# Designing a minibinder against dCTP deaminase

The target, dCTP deaminase (dUMP-forming): MLLSDRDLRAEISSGRLGIDPFDDTLVQPSSIDVRLDCLFRVFNNTRYTHIDPAKQQDELTSLVQPVDGEPFVLHPGEFVLGSTLELFTLPDNLAGRLEGKSSLGRLGLLTHSTAGFIDPGFSGHITLELSNVANLPITLWPGMKIGQLCMLRLTSPSEHPYGSSRAGSKYQGQRGPTPSRSYQNFIRST

The starting binder, 86 residues long: MSERERQKIRAMEAFIENVKEGYGELDPEDDEDLMYISNANFLAKELLRRAEGADEETRRRAERYAREIEELFERFMERRERLRRR

Predicted starting complex, target first:
């Protein structure tokens, strides 16, 4: 069940759904706008000829913060990781889905969540996958509305919420844009 | 200069002109309008950089774009700061 603005406010006011910082003006009829944080993770192409998901490549990315009062510039064809300004904490009976904003898409900005779903029990800033598919640069301003979060009520609480030892939770408590930890999937016993 | 490069310059100039013509419609509290005008400001600076060593007319045109958009952008940001502080 998709939560309305009424349901979202109820979950937030009760403390079941955590959003920090919370700005009431960001609540929409069936979603909550999310804002862009000031840290970006840029891929370092000069150190690697390809990306190997089975290998830990710590020097693949670098953290970048734009100078105060200046935007981050996302060039044509460039892919970077961003993060939500807000820290989200989901109860065991809510899942989230991050959506882009259509007006930003018209400028050539694609916005996706790293996981697709934000699982029940997740706590952290959401990592944003930001791509410029246009032929002109795009300026990204820290604090701008960059997407929207839709909340979905599960019919029953998750048996193994995100962050439990059985869930294999790679990103619990993450801060800032978090690079891929796909190599951990290959370390697990089969 | 290649035709592809000329087309890119024309696209940059068209974007800047569109922003200038629509400036009065931009909402200082709208983050999408912020991106829209800041993109124009960045493109105008890029045109100025590309005009280094070009003929006089090309340099003058790039300088005009850079000056005009920067003024509009600074005015937009001042209005935005005032409104968001309220």
């Amino acid at each position: 069940m998709l939560l309305s603005d009424r349901d979202l406010r109820a979950e937030i006011s009760s403390g079941r759904l955590g959003i920090d910082p919370f700005d009431d003006t960001l609540v929409q009829p069936s979603s909550i706008d999310v804002r862009l944080d000031c840290l970006f993770r840029v891929f370092n192409n000069t150190r690697y000829t390809h990306i190997d998901p089975a290998k830990q490549q710590d020097e693949l990315t670098s953290l970048v913060q734009p100078v105060d009062g200046e935007p981050f510039v996302l060039h044509p064809g460039e892919f970077v990781l961003g993060s939500t300004l807000e820290l989200f904490t989901l109860p065991d009976n809510l899942a989230g889905r991050l959506e882009g904003k259509s007006s930003l898409g018209r400028l050539g900005l694609l916005t996706h969540s790293t996981a697709g779903f934000i699982d029940p029990g997740f706590s952290g800033h959401i990592t944003l996958e930001l791509s410029n598919v246009a032929n002109l640069p795009i300026t990204l301003w820290p604090g701008m509305k960059i997407g929207q979060l839709c909340m979905l009520r599960l019919t029953s609480p998750s048996e193994h919420p995100y962050g439990s030892s059985r869930a294999g939770s790679k990103y619990q408590g993450q801060r800032g844009p978090t690079p891929s930890r796909s190599y951990q999937n290959f370390i697990r016993s089969t | 200069m290649s035709e592809r490069e000329r087309q890119k310059i024309r696209a940059m100039e068209a974007f800047i002109e569109n922003v200038k013509e629509g400036y009065g419609e931009l909402d200082p509290e709208d983050d999408e309008d912020l991106m829209y005008i800041s993109n124009a400001n960045f493109l105008a600076k890029e045109l100025l950089r590309r005009a280094e060593g070009a003929d006089e007319e090309t340099r003058r045109r790039a300088e005009r774009y850079a000056r005009e958009i920067e003024e509009l952008f600074e005015r937009f940001m001042e209005r935005r700061e005032r409104l968001r502080r309220r």

The site combined a target helix bearing Ser103, Leu104 and Leu107 with strands and loops that presented Val73 and the stretch from Asn135 to Lys145. Much of this surface was hydrophobic, with Ser103 and Thr139 offering hydrogen bonds. The binder's second helix made most of the contacts, flanked by Phe15 from its first helix and Phe73 from its third.

All structures and binding effects were evaluated in silico, and none was measured. Each variant was built on the best design so far, called the template, and every substitution was in the binder.

## The periphery

Lys8Met, Arg49Glu and Arg79Glu together were predicted to be strongly deleterious. Lys8 had only grazed target Asn135, and neither arginine had made a lasting contact, yet the variant could not be placed reliably on the target. The old contacts did not explain this, although the large shift toward negative charge may have mattered.

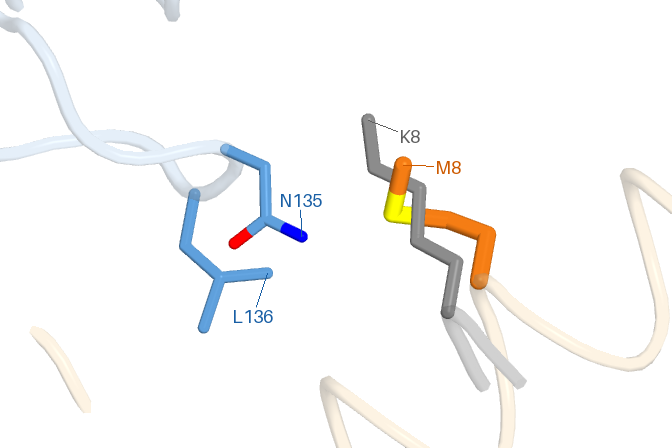
Lys8Met near target Asn135 and Leu136, with the old side chain in gray, the new one in orange and target residues in blue. These views use one predicted model apiece and draw its polar contacts as dashes; the description keeps to bonds found in a majority of the models.

## The central helix and the Thr139 strand

Ser38Gly with Phe42Tyr was expected to enhance affinity greatly. Ser38 had hydrogen-bonded to target Thr139 and Trp141, whereas glycine hardly reached them. Tyr42 lay against target Val73 and Pro137, as phenylalanine had. Removing the serine side chain may have let the helix settle against the strand, but neither substitution was tested alone. This variant became the template.

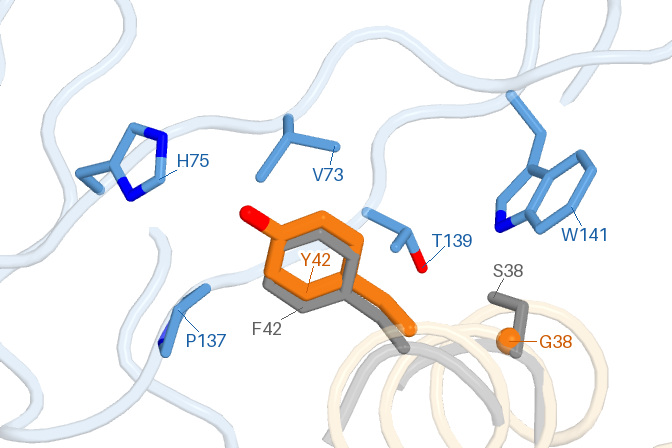
Phe42Tyr and Ser38Gly with target Val73, His75, Pro137, Thr139 and Trp141.

Combining Asn39Lys and Leu43Tyr was predicted to be highly deleterious. Asn39 had hydrogen-bonded to both the backbone and side chain of target Thr139, and Leu43 had rested on target Pro137. No dependable binding mode emerged for the variant. Lysine's side chain cannot accept hydrogen bonds as an amide can, and either larger residue may have crowded the strand.

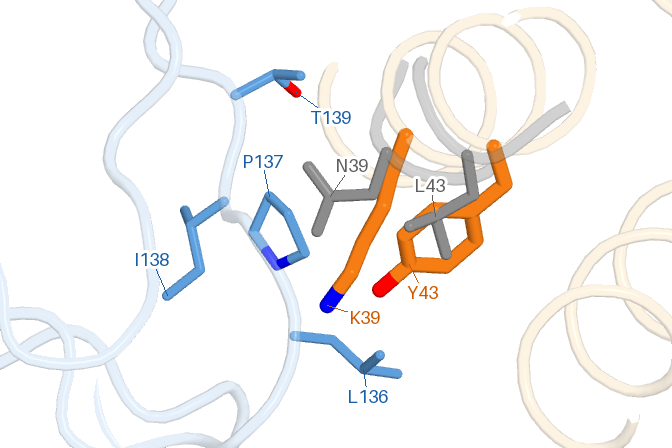
Asn39Lys and Leu43Tyr beside target Leu136 through Thr139.

The variant carrying Met12Phe, Met35Tyr and Leu43Ile was expected to reduce affinity sharply. Met35 had nestled among target Leu104, Leu107, Ile138 and Met144, while Met12 had brushed target Leu136 and Leu43 had met Pro137. The variant's placement was uncertain. A rigid ring might fit poorly where flexible methionine had sat, though the other substitutions could have contributed.

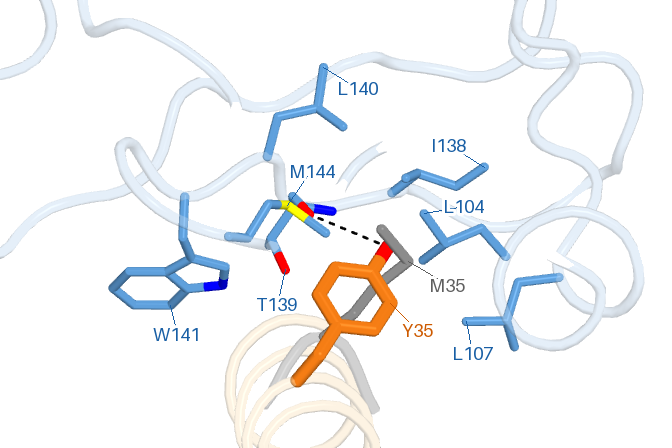
Met35Tyr among target Leu104, Leu107, Ile138 and Met144.

Glu32Asp, Met35Val and Asn39Ser were jointly predicted to be beneficial. Asp32 kept the hydrogen bond to target Ser103 and gained a salt bridge to target Lys101. Val35 retained contact with target Leu104 and Met144 but gave up Leu107 and Ile138, and Ser39 preserved the hydrogen bonds to target Thr139. Shorter side chains thus did much of the same work, with the new charge pair a plausible source of the gain. All three were carried forward.

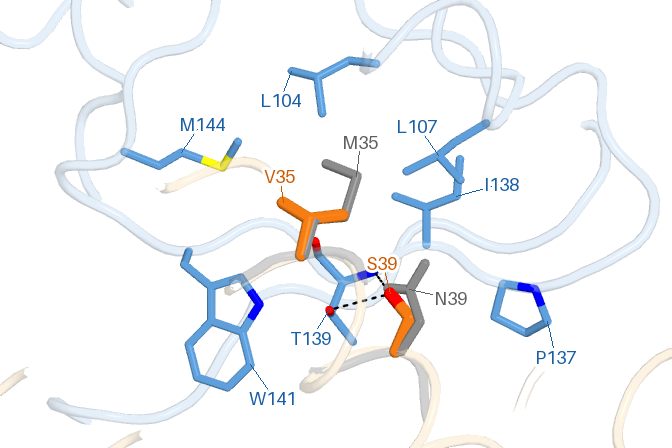
Met35Val and Asn39Ser with target Leu104, Leu107, Thr139 and Met144.

A large reduction in affinity was expected from Phe15Thr, Val35Met and Gly38Tyr. The binder shifted to a different position, in which residue 35 left target Leu104 and Met144 to join Tyr38 against Trp141. Thr15 only skimmed target Leu136, where phenylalanine had rested. Since earlier templates had accommodated Met35, bulk at 38 or the loss of the ring at 15 seemed likelier causes.

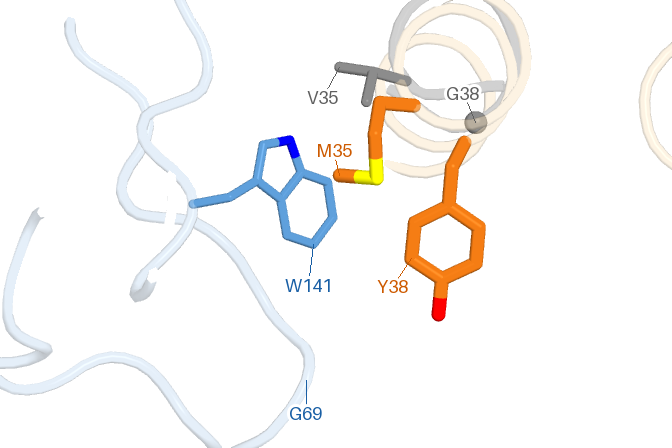
Val35Met and Gly38Tyr near target Gly69 and Trp141, with the old binder superimposed on the new pose.

## Around Leu136 and Pro137

Phe15Leu, Tyr42Asn and Leu43Phe made a variant predicted to be strongly deleterious. Positions 15 and 43 kept their partners, but Asn42 touched only target Thr139, losing tyrosine's contacts with Val73 and Pro137. A small polar amide was probably a poor cover for that nonpolar patch.

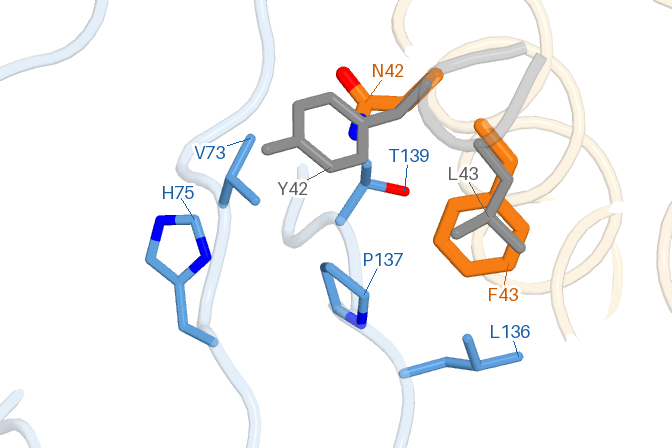
Tyr42Asn and Leu43Phe with target Val73, His75, Leu136, Pro137 and Thr139.

Tyr36Arg with Leu43Ile was expected to enhance affinity. Tyr36 had leaned on target Leu107, whereas arginine made only glancing contact with it and with Ser103. Ile43 met target Leu136 and Pro137, just as leucine had. These contacts offered no clear reason for the gain. Both substitutions entered the template, so Leu43Ile had now appeared in one rejected combination and one accepted.

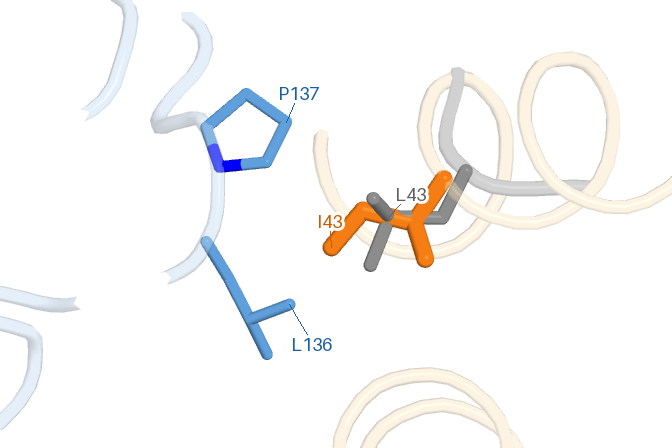
Leu43Ile against target Leu136 and Pro137.

## Along the length of the second helix

The pair Val35Asp and Glu52Arg was predicted to be severely deleterious. Asp35 stayed against target Leu104 and Met144 and added a hydrogen bond to Thr139, but binder Asp32 lost its salt bridge to target Lys101. Position 52, in a loop, had no stable contact before or after. Placing a carboxylate among hydrophobic groups probably cost more than the new bond repaid.

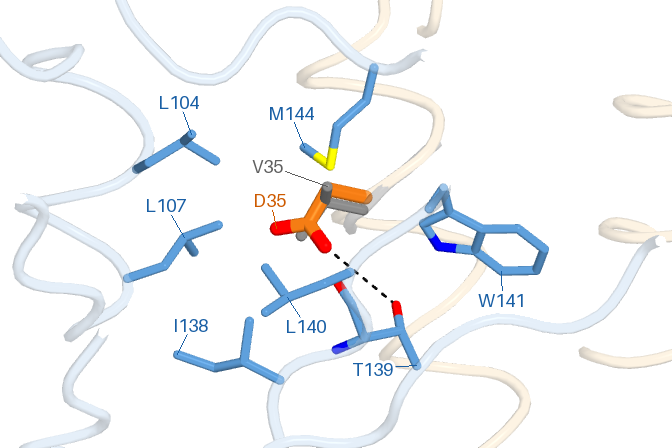
Val35Asp among target Leu104, Leu107, Thr139 and Met144.

Lys8Arg, Ala40Val and Tyr42Leu were expected to reduce affinity substantially. Arg8 lost the hydrogen bond that lysine made, in this template, to the backbone of target Asn135. Leu42 kept target Val73, Pro137 and Thr139 but lost His75, and position 40 remained out of contact. Either loss may have mattered, and extra contacts from binder Asp32 and Val35 did not compensate.

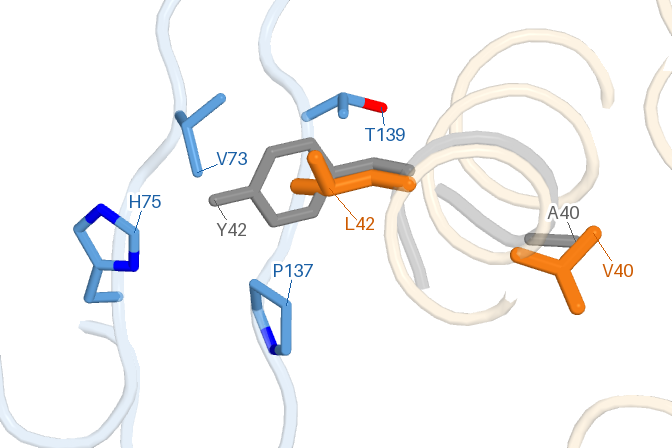
Tyr42Leu and Ala40Val with target Val73, His75, Pro137 and Thr139.

For Asp31Val with Arg36Thr, the predicted effect was strongly deleterious. Val31 still touched target Met144 but lacked aspartate's hydrogen bond to the backbone of target Lys145. Position 36 made only faint contacts with either side chain, so the missing bond was the more evident candidate.

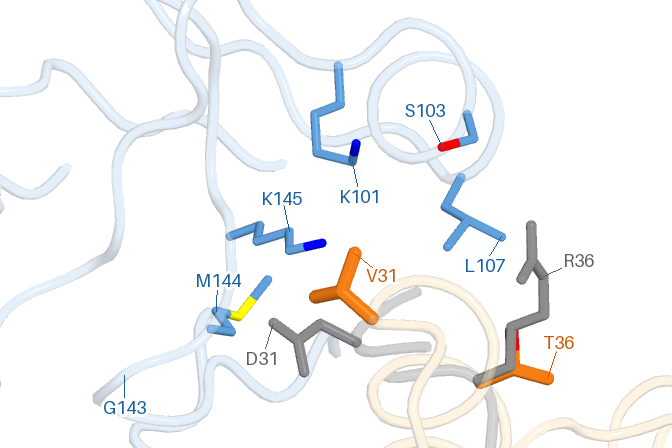
Asp31Val and Arg36Thr near target Ser103, Leu107, Met144 and Lys145.

Phe15Val and Asp32Gln together were expected to reduce affinity. Val15 remained against target Leu136, and Gln32 still hydrogen-bonded to target Ser103, but the neutral amide could not form the salt bridge to Lys101. That loss may have outweighed the new packing of binder Val35 and Arg36 against target Leu107.

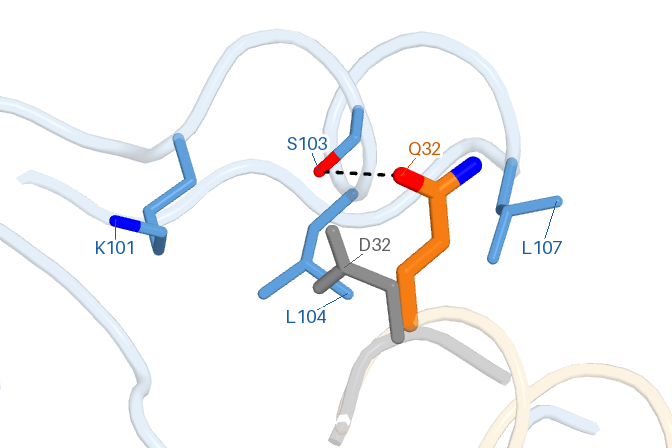
Asp32Gln with target Lys101, Ser103, Leu104 and Leu107.

## The flanks at Leu136, Trp141 and Val73

Phe15Trp with Leu34Phe was predicted to be highly deleterious. The larger residues kept their respective partners, target Leu136 and Trp141, and binder Asp32 and Arg36 even gained contacts. Nothing in these contacts accounted for the result, though the bigger rings may have fitted less comfortably.

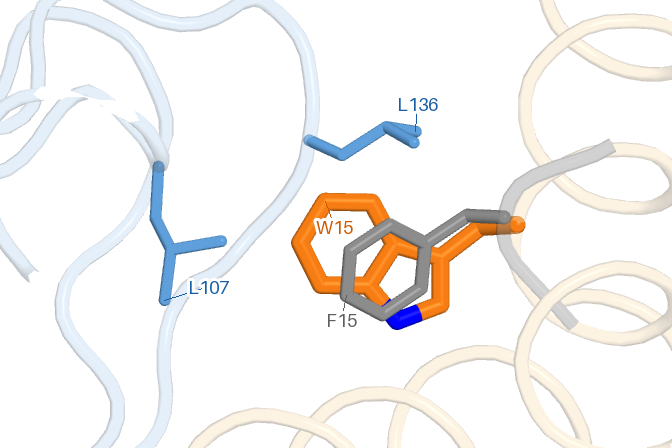
Phe15Trp with target Leu107 and Leu136.

Reduced affinity was expected for Tyr42Glu with Lys45Arg. Glu42 retained target Val73 and Thr139 but lost His75 and Pro137, while position 45 engaged the target in neither form. A charged chain probably replaced the ring's broad packing surface poorly.

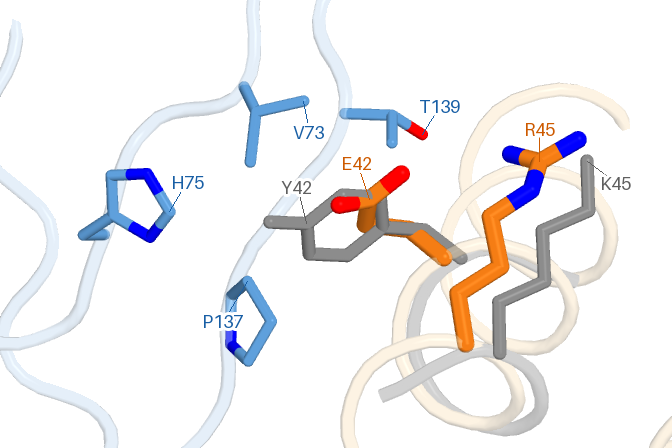
Tyr42Glu and Lys45Arg near target Val73, His75, Pro137 and Thr139.

Leu34Tyr, Ser39Ala and Tyr42Lys were predicted to be strongly deleterious in combination. The template's residues had supplied, respectively, packing against target Trp141, hydrogen bonds to Thr139 and cover for the Val73 patch. The variant had no trustworthy bound structure. Losing the serine hydroxyl or the ring at 42 could have been responsible, as could added bulk at 34.

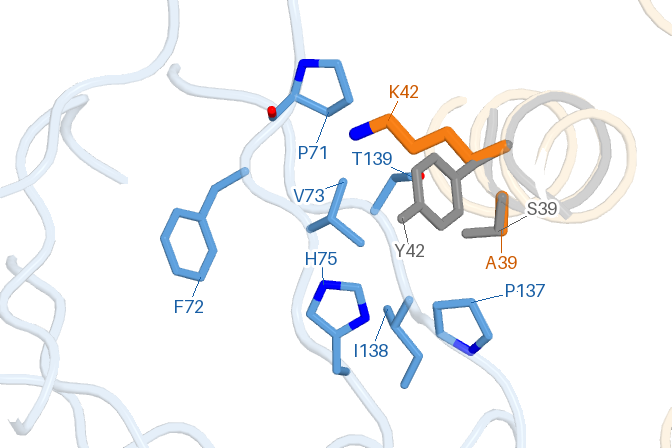
Tyr42Lys and Ser39Ala near target Val73, His75, Pro137 and Thr139, with the variant superimposed on the template's pose.

## The whole interface

The best design overall: MSERERQKIRAMEAFIENVKEGYGELDPEDDDDLVRIGSANYIAKELLRRAEGADEETRRRAERYAREIEELFERFMERRERLRRR

It carried Glu32Asp, Met35Val, Tyr36Arg, Ser38Gly, Asn39Ser, Phe42Tyr and Leu43Ile. Its interface was modelled with confidence, and together these substitutions were expected to enhance affinity greatly over the start.

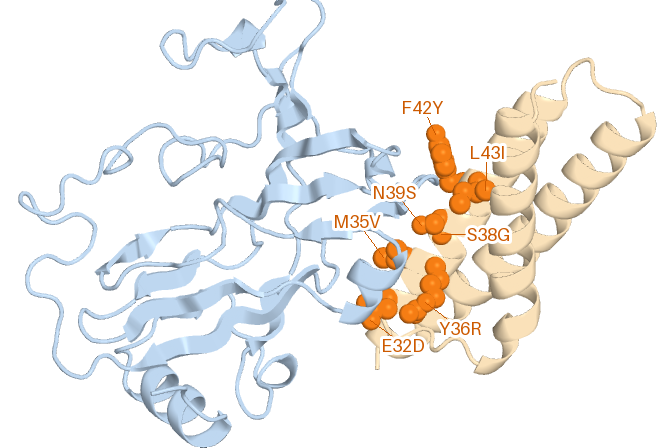
The final complex, with the target in pale blue, the binder in pale orange and side chains that differ from the start as orange spheres.

The predictions favored a second helix with polar anchors: Asp31 for the backbone of target Lys145, Asp32 for target Lys101 and Ser103, and a small hydrogen-bonding residue at 39 for target Thr139. Around these they favored aliphatic side chains, with Leu34 on target Trp141, Val35 on target Leu104 and Met144, and Ile43 on target Leu136 and Pro137. Glycine suited position 38, and tyrosine at 42 spanned target Val73, His75, Pro137 and Thr139. From the other helices, binder Lys8 bonded to target Asn135, binder Met12 and Phe15 covered target Leu136, and binder Phe73 met target Trp141.

The predictions disfavored variants with a charge or ring at 35, bulk at 38 or 39, aromatics at 34 or 43, replacements for Phe15, or loss of the acids at 31 and 32 or the ring at 42. Because every variant combined substitutions, each of these single-position preferences remained an inference.